# Side-chain changes in an antibody Fv against TreT

The starting design was an antibody Fv of 225 residues, modelled against a mostly helical surface of TreT. Every structure and binding effect described here was computed, and none was measured.

Target sequence: MKNTVKEMANGNTKLERLLVLAIEEAVMTELTEYDALDKYNHLEQQLLNNETLTQAERKPSNIDYSTYEGATLAQDKAEHFTNVILNHMNKEQFEQMIMDIETLEFNAEQMLF

Starting design: VH: QVQLQESGPGLVKPSQTLSLTCSFSGFPSLLSGTAFGWIRQPSGKGLEWLAYIRLSGFTVYNPSLKSRLTISKDTSKNQVSLKITSVTAADTAVYFCARDELLVFAYWGQGTLVTVSS VL: DIQMTQSTSSLSASVGDRVTITCRASQRISNRLAWYQQKPGKAVKLLIYYADLLLSGVPSRFSGSGSGTDYTLTISSLQQEDFATYFCQQYYVIPYTFGQGTKLEIK

Binder residues carry H: (heavy chain) or L: (light chain), and unprefixed residues belong to TreT. Numbering is sequential along each chain rather than by an antibody scheme.

On the heavy side, H:Arg54 formed salt bridges with Glu25 and Glu33, with H:Phe58, H:Leu102 and H:Leu103 gathered around the same acidic patch. H:Leu31 rested on Phe106. In the light chain, L:Arg32 paired with Glu24, CDR-L2 lay along Lys14, Arg17 and Leu21, and CDR-L3 met the stretch from Ser66 to Asp76. This design was the first parent sequence, the running best against which a trial was compared.

## Trial 1: L:Leu54→Gln + L:Tyr91→Gln

These changes were predicted to be neutral, and the parent sequence was kept. In CDR-L2, a backbone hydrogen bond from L:Leu54 to Lys14 dwindled to a glancing contact, while neither residue at L:91 in CDR-L3 engaged the target steadily. The pose shifted, moving H:Leu31 from Phe106 to Leu104 and replacing H:Leu102 at Met111 with H:Val2 and H:Pro28. Gains and losses may have balanced.

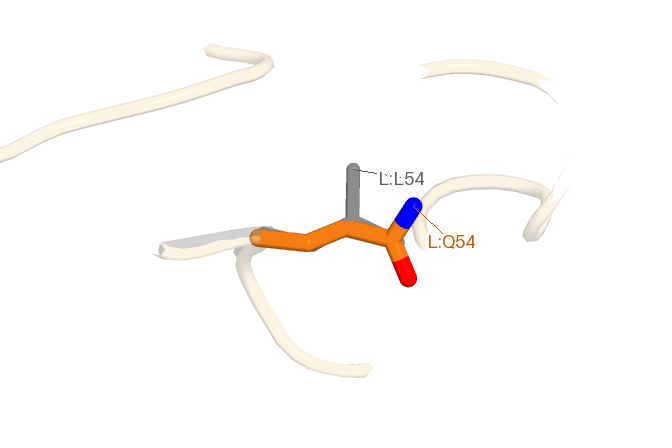
L:Leu54→Gln, with the old binder laid onto the new pose, the old side chain gray and the new one orange; target residues are blue in close-ups, but none is near enough to appear here. The close-ups each come from a single predicted structure, whose polar contacts are dashed; the text goes by what most predictions agree on, which may be fewer bonds.

## Trial 2: H:Arg54→Asn + H:Phe58→Thr

The calculation strongly disfavored this pair, and it was dropped. In CDR-H2, H:Arg54 had bridged Glu25 and Glu33, and H:Phe58 had leaned on Glu33. The variant could not be placed reliably, so its contacts were unknown. Short, uncharged side chains would plausibly lack both the reach and the attraction needed at this patch.

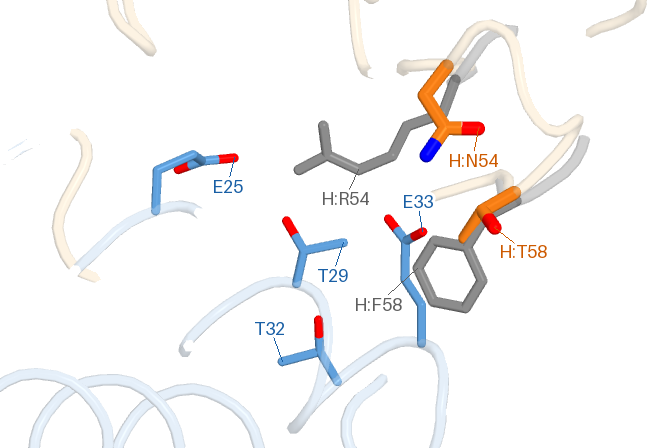
H:Arg54→Asn + H:Phe58→Thr, laid onto the earlier design's pose, with Glu25, Thr29, Thr32 and Glu33.

## Trial 3: H:Pro28→Leu + H:Leu31→Val + H:Arg54→His

By the model, this variant was far less likely to bind, so the parent sequence stood. In CDR-H1, H:Pro28 had made no lasting contact, whereas H:Leu31 had touched Phe106. No dependable pose emerged afterward. Histidine is shorter than arginine and mostly uncharged, making it a doubtful partner for Glu25 and Glu33, though the CDR-H1 changes could also have contributed.

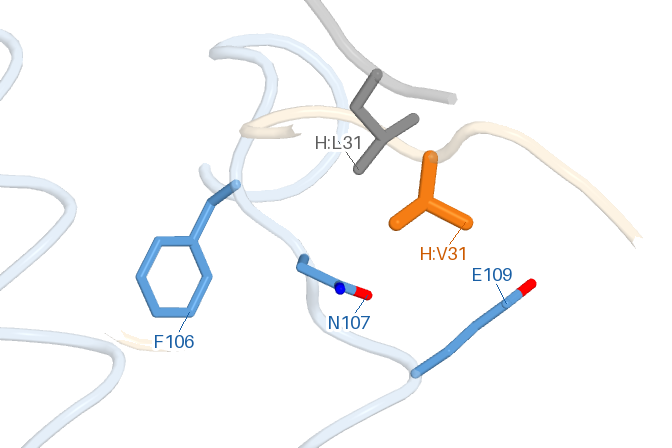
H:Leu31→Val with Phe106, Asn107 and Glu109.

## Trial 4: H:Arg54→Ser + L:Tyr92→Ser

The serines were predicted to be highly deleterious and were not kept. They replaced the arginine serving Glu25 and Glu33 and a CDR-L3 tyrosine that had lain against Gln75 and hydrogen-bonded to Asp76. The pose was again uncertain. Every variant lacking H:Arg54 had fared this way, suggesting that it anchored the complex, although it was never changed alone.

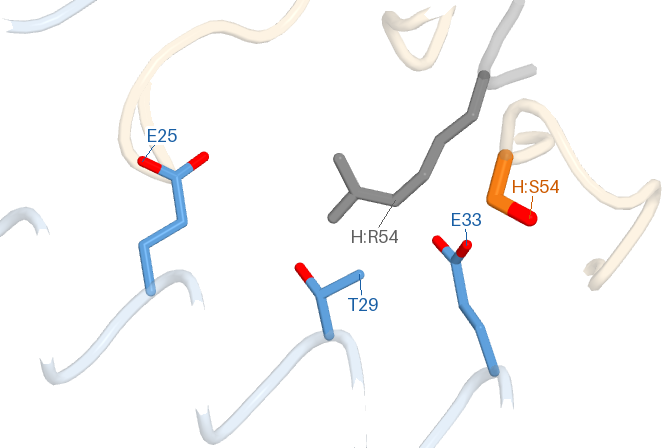
H:Arg54→Ser with Glu25, Thr29 and Glu33.

## Trial 5: H:Phe58→Arg + H:Leu103→Arg

Together, these changes were predicted to strengthen binding greatly, and both entered the parent sequence. In CDR-H3, H:Leu103 had simply rested against Glu25. Arginine preserved that contact and added a salt bridge to Glu25 and a hydrogen bond to Thr29. H:Arg58 stayed against Glu33, bonded to its backbone and reached Tyr34, which also gained a hydrogen bond from H:Ser56. Positive charge facing an acidic helix probably explained the gain, but this trial did not separate the arginines.

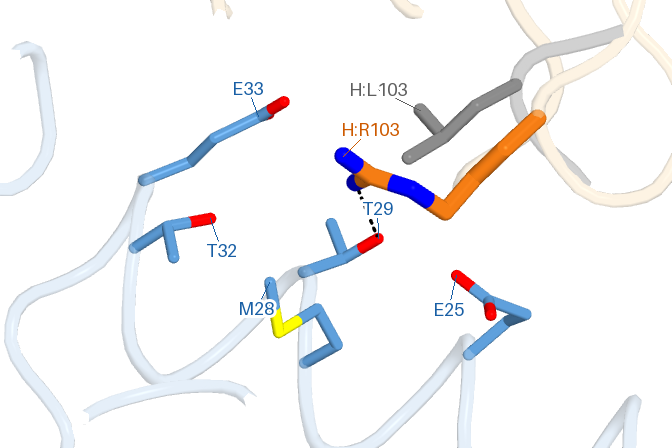
H:Leu103→Arg, with the old binder laid onto the new pose, beside Glu25, Met28, Thr29, Thr32 and Glu33.

## Trial 6: H:Leu31→Ser + H:Arg58→Phe + L:Tyr92→Phe

The calculation neither favored nor disfavored this set, leaving the parent sequence unchanged. H:Leu31 had been lying on Thr103, whereas serine only grazed Glu105. H:Phe58 kept Glu33 but gave up the backbone bond and Tyr34. L:Phe92 retained Tyr68, Ala71 and Gln75 and exchanged a hydrogen bond to Thr72 for packing. The tolerated reversal at H:58 suggested that H:Arg103 had supplied most of the preceding gain.

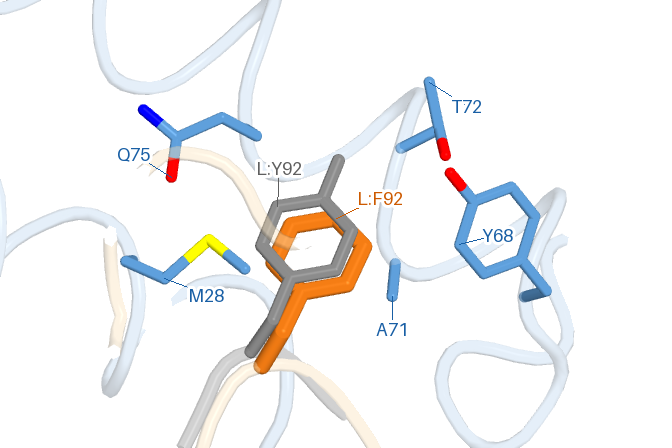
L:Tyr92→Phe with Met28, Tyr68, Ala71, Thr72 and Gln75.

## Trial 7: H:Gly33→Leu + H:Arg58→Phe + L:Tyr92→Phe

This combination was predicted to be beneficial and became the parent sequence. H:Gly33 in CDR-H1 had made no stable contact, but leucine reached Ala26 and Asn107. Both phenylalanines behaved as in trial 6. That comparison pointed to the leucine, perhaps filling space between target helices, although the variants also differed at H:31.

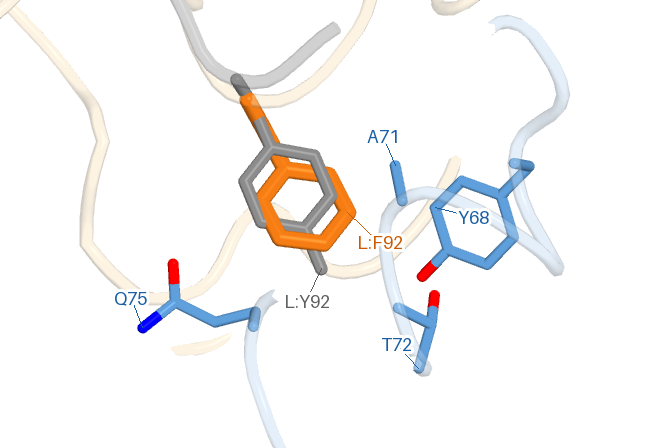
L:Tyr92→Phe with Tyr68, Ala71, Thr72 and Gln75.

## Trial 8: H:Tyr107→His + L:Leu55→Trp

The pair was predicted to weaken binding and was set aside. Histidine lost the hydrogen bond from H:Tyr107 in CDR-H3 to the Gln110 backbone. In CDR-L2, tryptophan lay on Gln110, whereas L:Leu55 had met Met111. H:Glu101 also left Met111, and H:Leu102 left Ala22, so the bulky indole may have disturbed the surrounding fit.

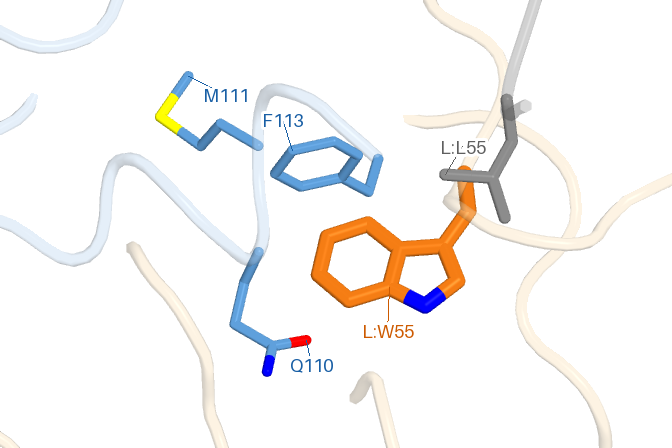
L:Leu55→Trp with Gln110, Met111 and Phe113.

## Trial 9: H:Tyr52→Asn + L:Leu54→Asp

By the model, this variant was about as likely to bind as the parent sequence, which was retained. Asparagine in CDR-H2 lost the tyrosine's hydrogen bond to Glu33. L:Asp54 kept the bond to Lys14, which used the binder's backbone. H:Arg54 took over a Glu25 salt bridge from L:Arg32 and bonded to Thr29, possibly compensating for the loss.

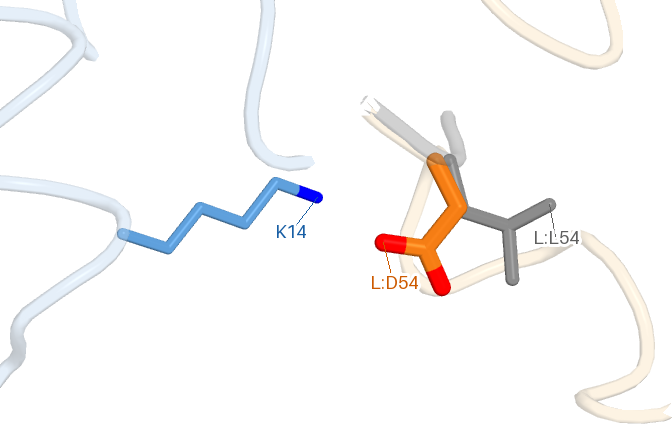
L:Leu54→Asp beside Lys14.

## Trial 10: H:Tyr107→Phe + L:Arg28→Tyr

The predicted effect was neutral, and neither change was carried forward. Without its hydroxyl, the ring at H:107 only brushed Gln110. In CDR-L1, tyrosine preserved the backbone hydrogen bond from L:28 to Tyr68. The Gln110 bond thus seemed dispensable, hinting that trial 8 had suffered from the tryptophan or from some other property of histidine.

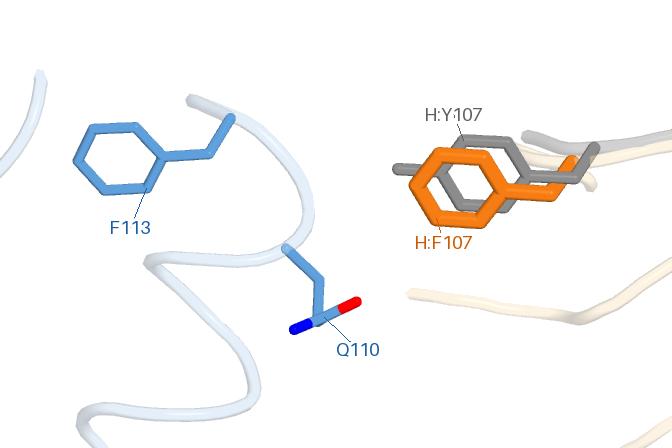
H:Tyr107→Phe with Gln110 and Phe113.

## Trial 11: H:Arg99→His + H:Leu102→Ile + L:Leu53→Tyr

The calculation disfavored these changes, and they were dropped. In CDR-H3, histidine lost the hydrogen bond from H:Arg99 to Gln110. Isoleucine, which branches nearer the backbone than leucine, kept Glu25 but lost Ala22 and Met111. In CDR-L2, L:Tyr53 extended the leucine's contact with Arg17 to Leu18 and Leu21. The losses along CDR-H3 apparently outweighed that wider coverage.

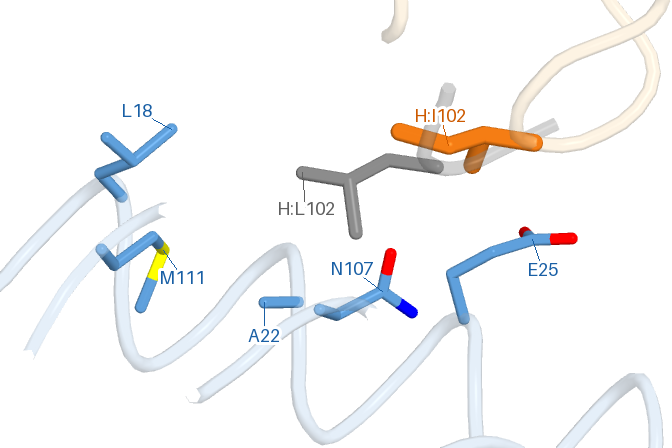
H:Leu102→Ile with Leu18, Ala22, Glu25, Asn107 and Met111.

## Trial 12: H:Leu31→Asp + H:Ser32→Gly

This CDR-H1 pair was predicted to be deleterious, so the parent sequence stayed. Aspartate gave up the leucine's contact with Phe106 and merely skimmed Met99, Thr103 and Asn107. Glycine lost the serine's faint contact with Met99. A charge beside an aromatic surface, a more flexible loop, or both could have been responsible.

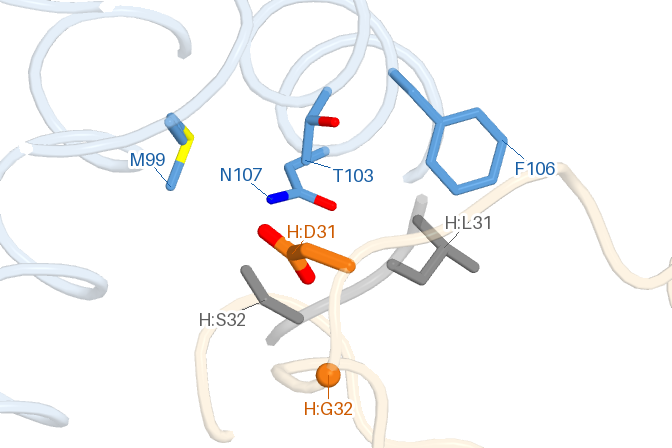
H:Leu31→Asp + H:Ser32→Gly with Met99, Thr103, Phe106 and Asn107.

## Trial 13: L:Arg32→Lys + L:Leu53→Met

This variant was more likely to bind, by the model, and became the parent sequence. Lysine in CDR-L1 reproduced the arginine's salt bridges to Glu24 and Glu25 and its hydrogen bond to Gln75. Methionine spread across Arg17, Leu18 and Leu21, where leucine had met only Arg17. Elsewhere, H:Ser32 replaced H:Leu31 on Phe106, and H:Leu33 gained a backbone hydrogen bond to Asn107. The flexible methionine's broader nonpolar contact was a plausible cause, though neither change was tested alone.

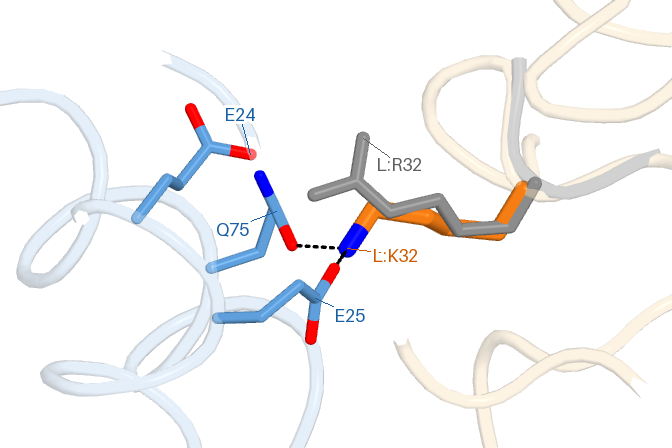
L:Arg32→Lys with Glu24, Glu25 and Gln75.

## Trial 14: L:Arg28→Gln + L:Ile94→Tyr

Binding was predicted to weaken, and the pair was not adopted. Glutamine maintained the backbone bond to Tyr68. In CDR-L3, L:Ile94 had sat against Ser66, which tyrosine hardly reached, and CDR-H1 lost its bond to Asn107. Since L:28 had tolerated replacement in trial 10, the larger ring at L:94 was the likelier cause.

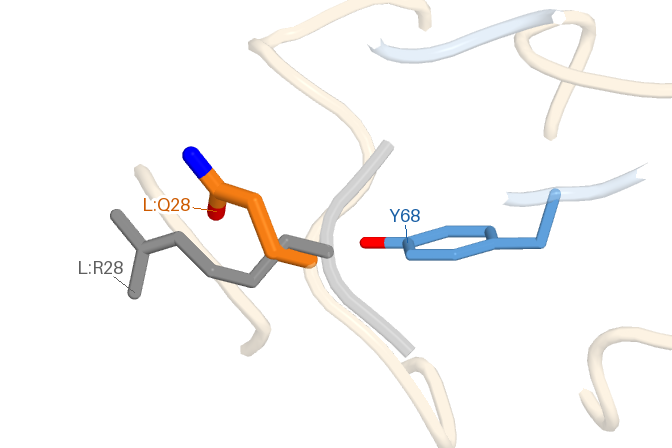
L:Arg28→Gln beside Tyr68.

## Trial 15: H:Leu33→Asp + H:Arg103→Tyr

These changes were heavily disfavored by the calculation and were discarded. H:Leu33 had nestled among Glu25, Ala26, Thr29 and Asn107, while aspartate held no consistent contact. H:Tyr103 stayed against Glu25 and hydrogen-bonded to Thr29 instead of Thr32, but the salt bridge was gone. Lost packing and a more negative surface facing the glutamates probably both contributed.

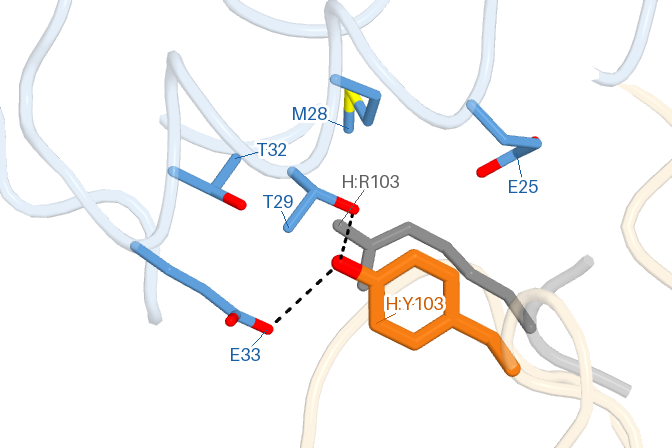
H:Arg103→Tyr with Glu25, Met28, Thr29, Thr32 and Glu33.

## The best design and what TreT favored

The trial 13 variant was the best overall and, by the model, far more likely to bind than the start. It carried H:Gly33→Leu + H:Leu103→Arg + L:Arg32→Lys + L:Leu53→Met + L:Tyr92→Phe, and its interface was predicted with confidence.

Final design: VH: QVQLQESGPGLVKPSQTLSLTCSFSGFPSLLSLTAFGWIRQPSGKGLEWLAYIRLSGFTVYNPSLKSRLTISKDTSKNQVSLKITSVTAADTAVYFCARDELRVFAYWGQGTLVTVSS VL: DIQMTQSTSSLSASVGDRVTITCRASQRISNKLAWYQQKPGKAVKLLIYYADMLLSGVPSRFSGSGSGTDYTLTISSLQQEDFATYFCQQYFVIPYTFGQGTKLEIK

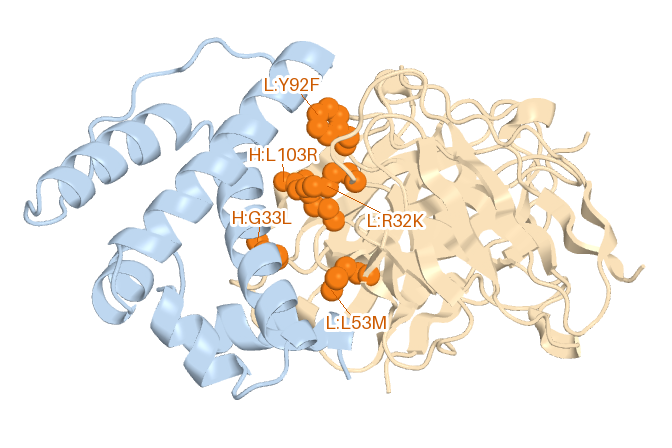
The whole final complex, with TreT pale blue, the binder pale orange and side chains that differ from the start as orange spheres.

The predictions chiefly favored long, positive side chains facing Glu24, Glu25 and Glu33: arginine at H:54 and H:103, and lysine or arginine at L:32. Around these they favored well-fitted nonpolar residues, with leucine at H:33 between Ala26 and Asn107, leucines at H:102 and L:55 against Met111, and methionine at L:53 over Leu18 and Leu21. CDR-L3 appeared best served by an aromatic ring at L:92 and isoleucine at L:94. There was more latitude at H:58, and at L:28 and L:54, which bonded through their backbones.

Because changes came in groups, the cautions remained inferences. The calculations argued against removing the positive charges at the acidic patch, placing aspartate at H:31 or H:33, disturbing H:Arg99 and H:Leu102 together, and introducing large rings at L:55 or L:94.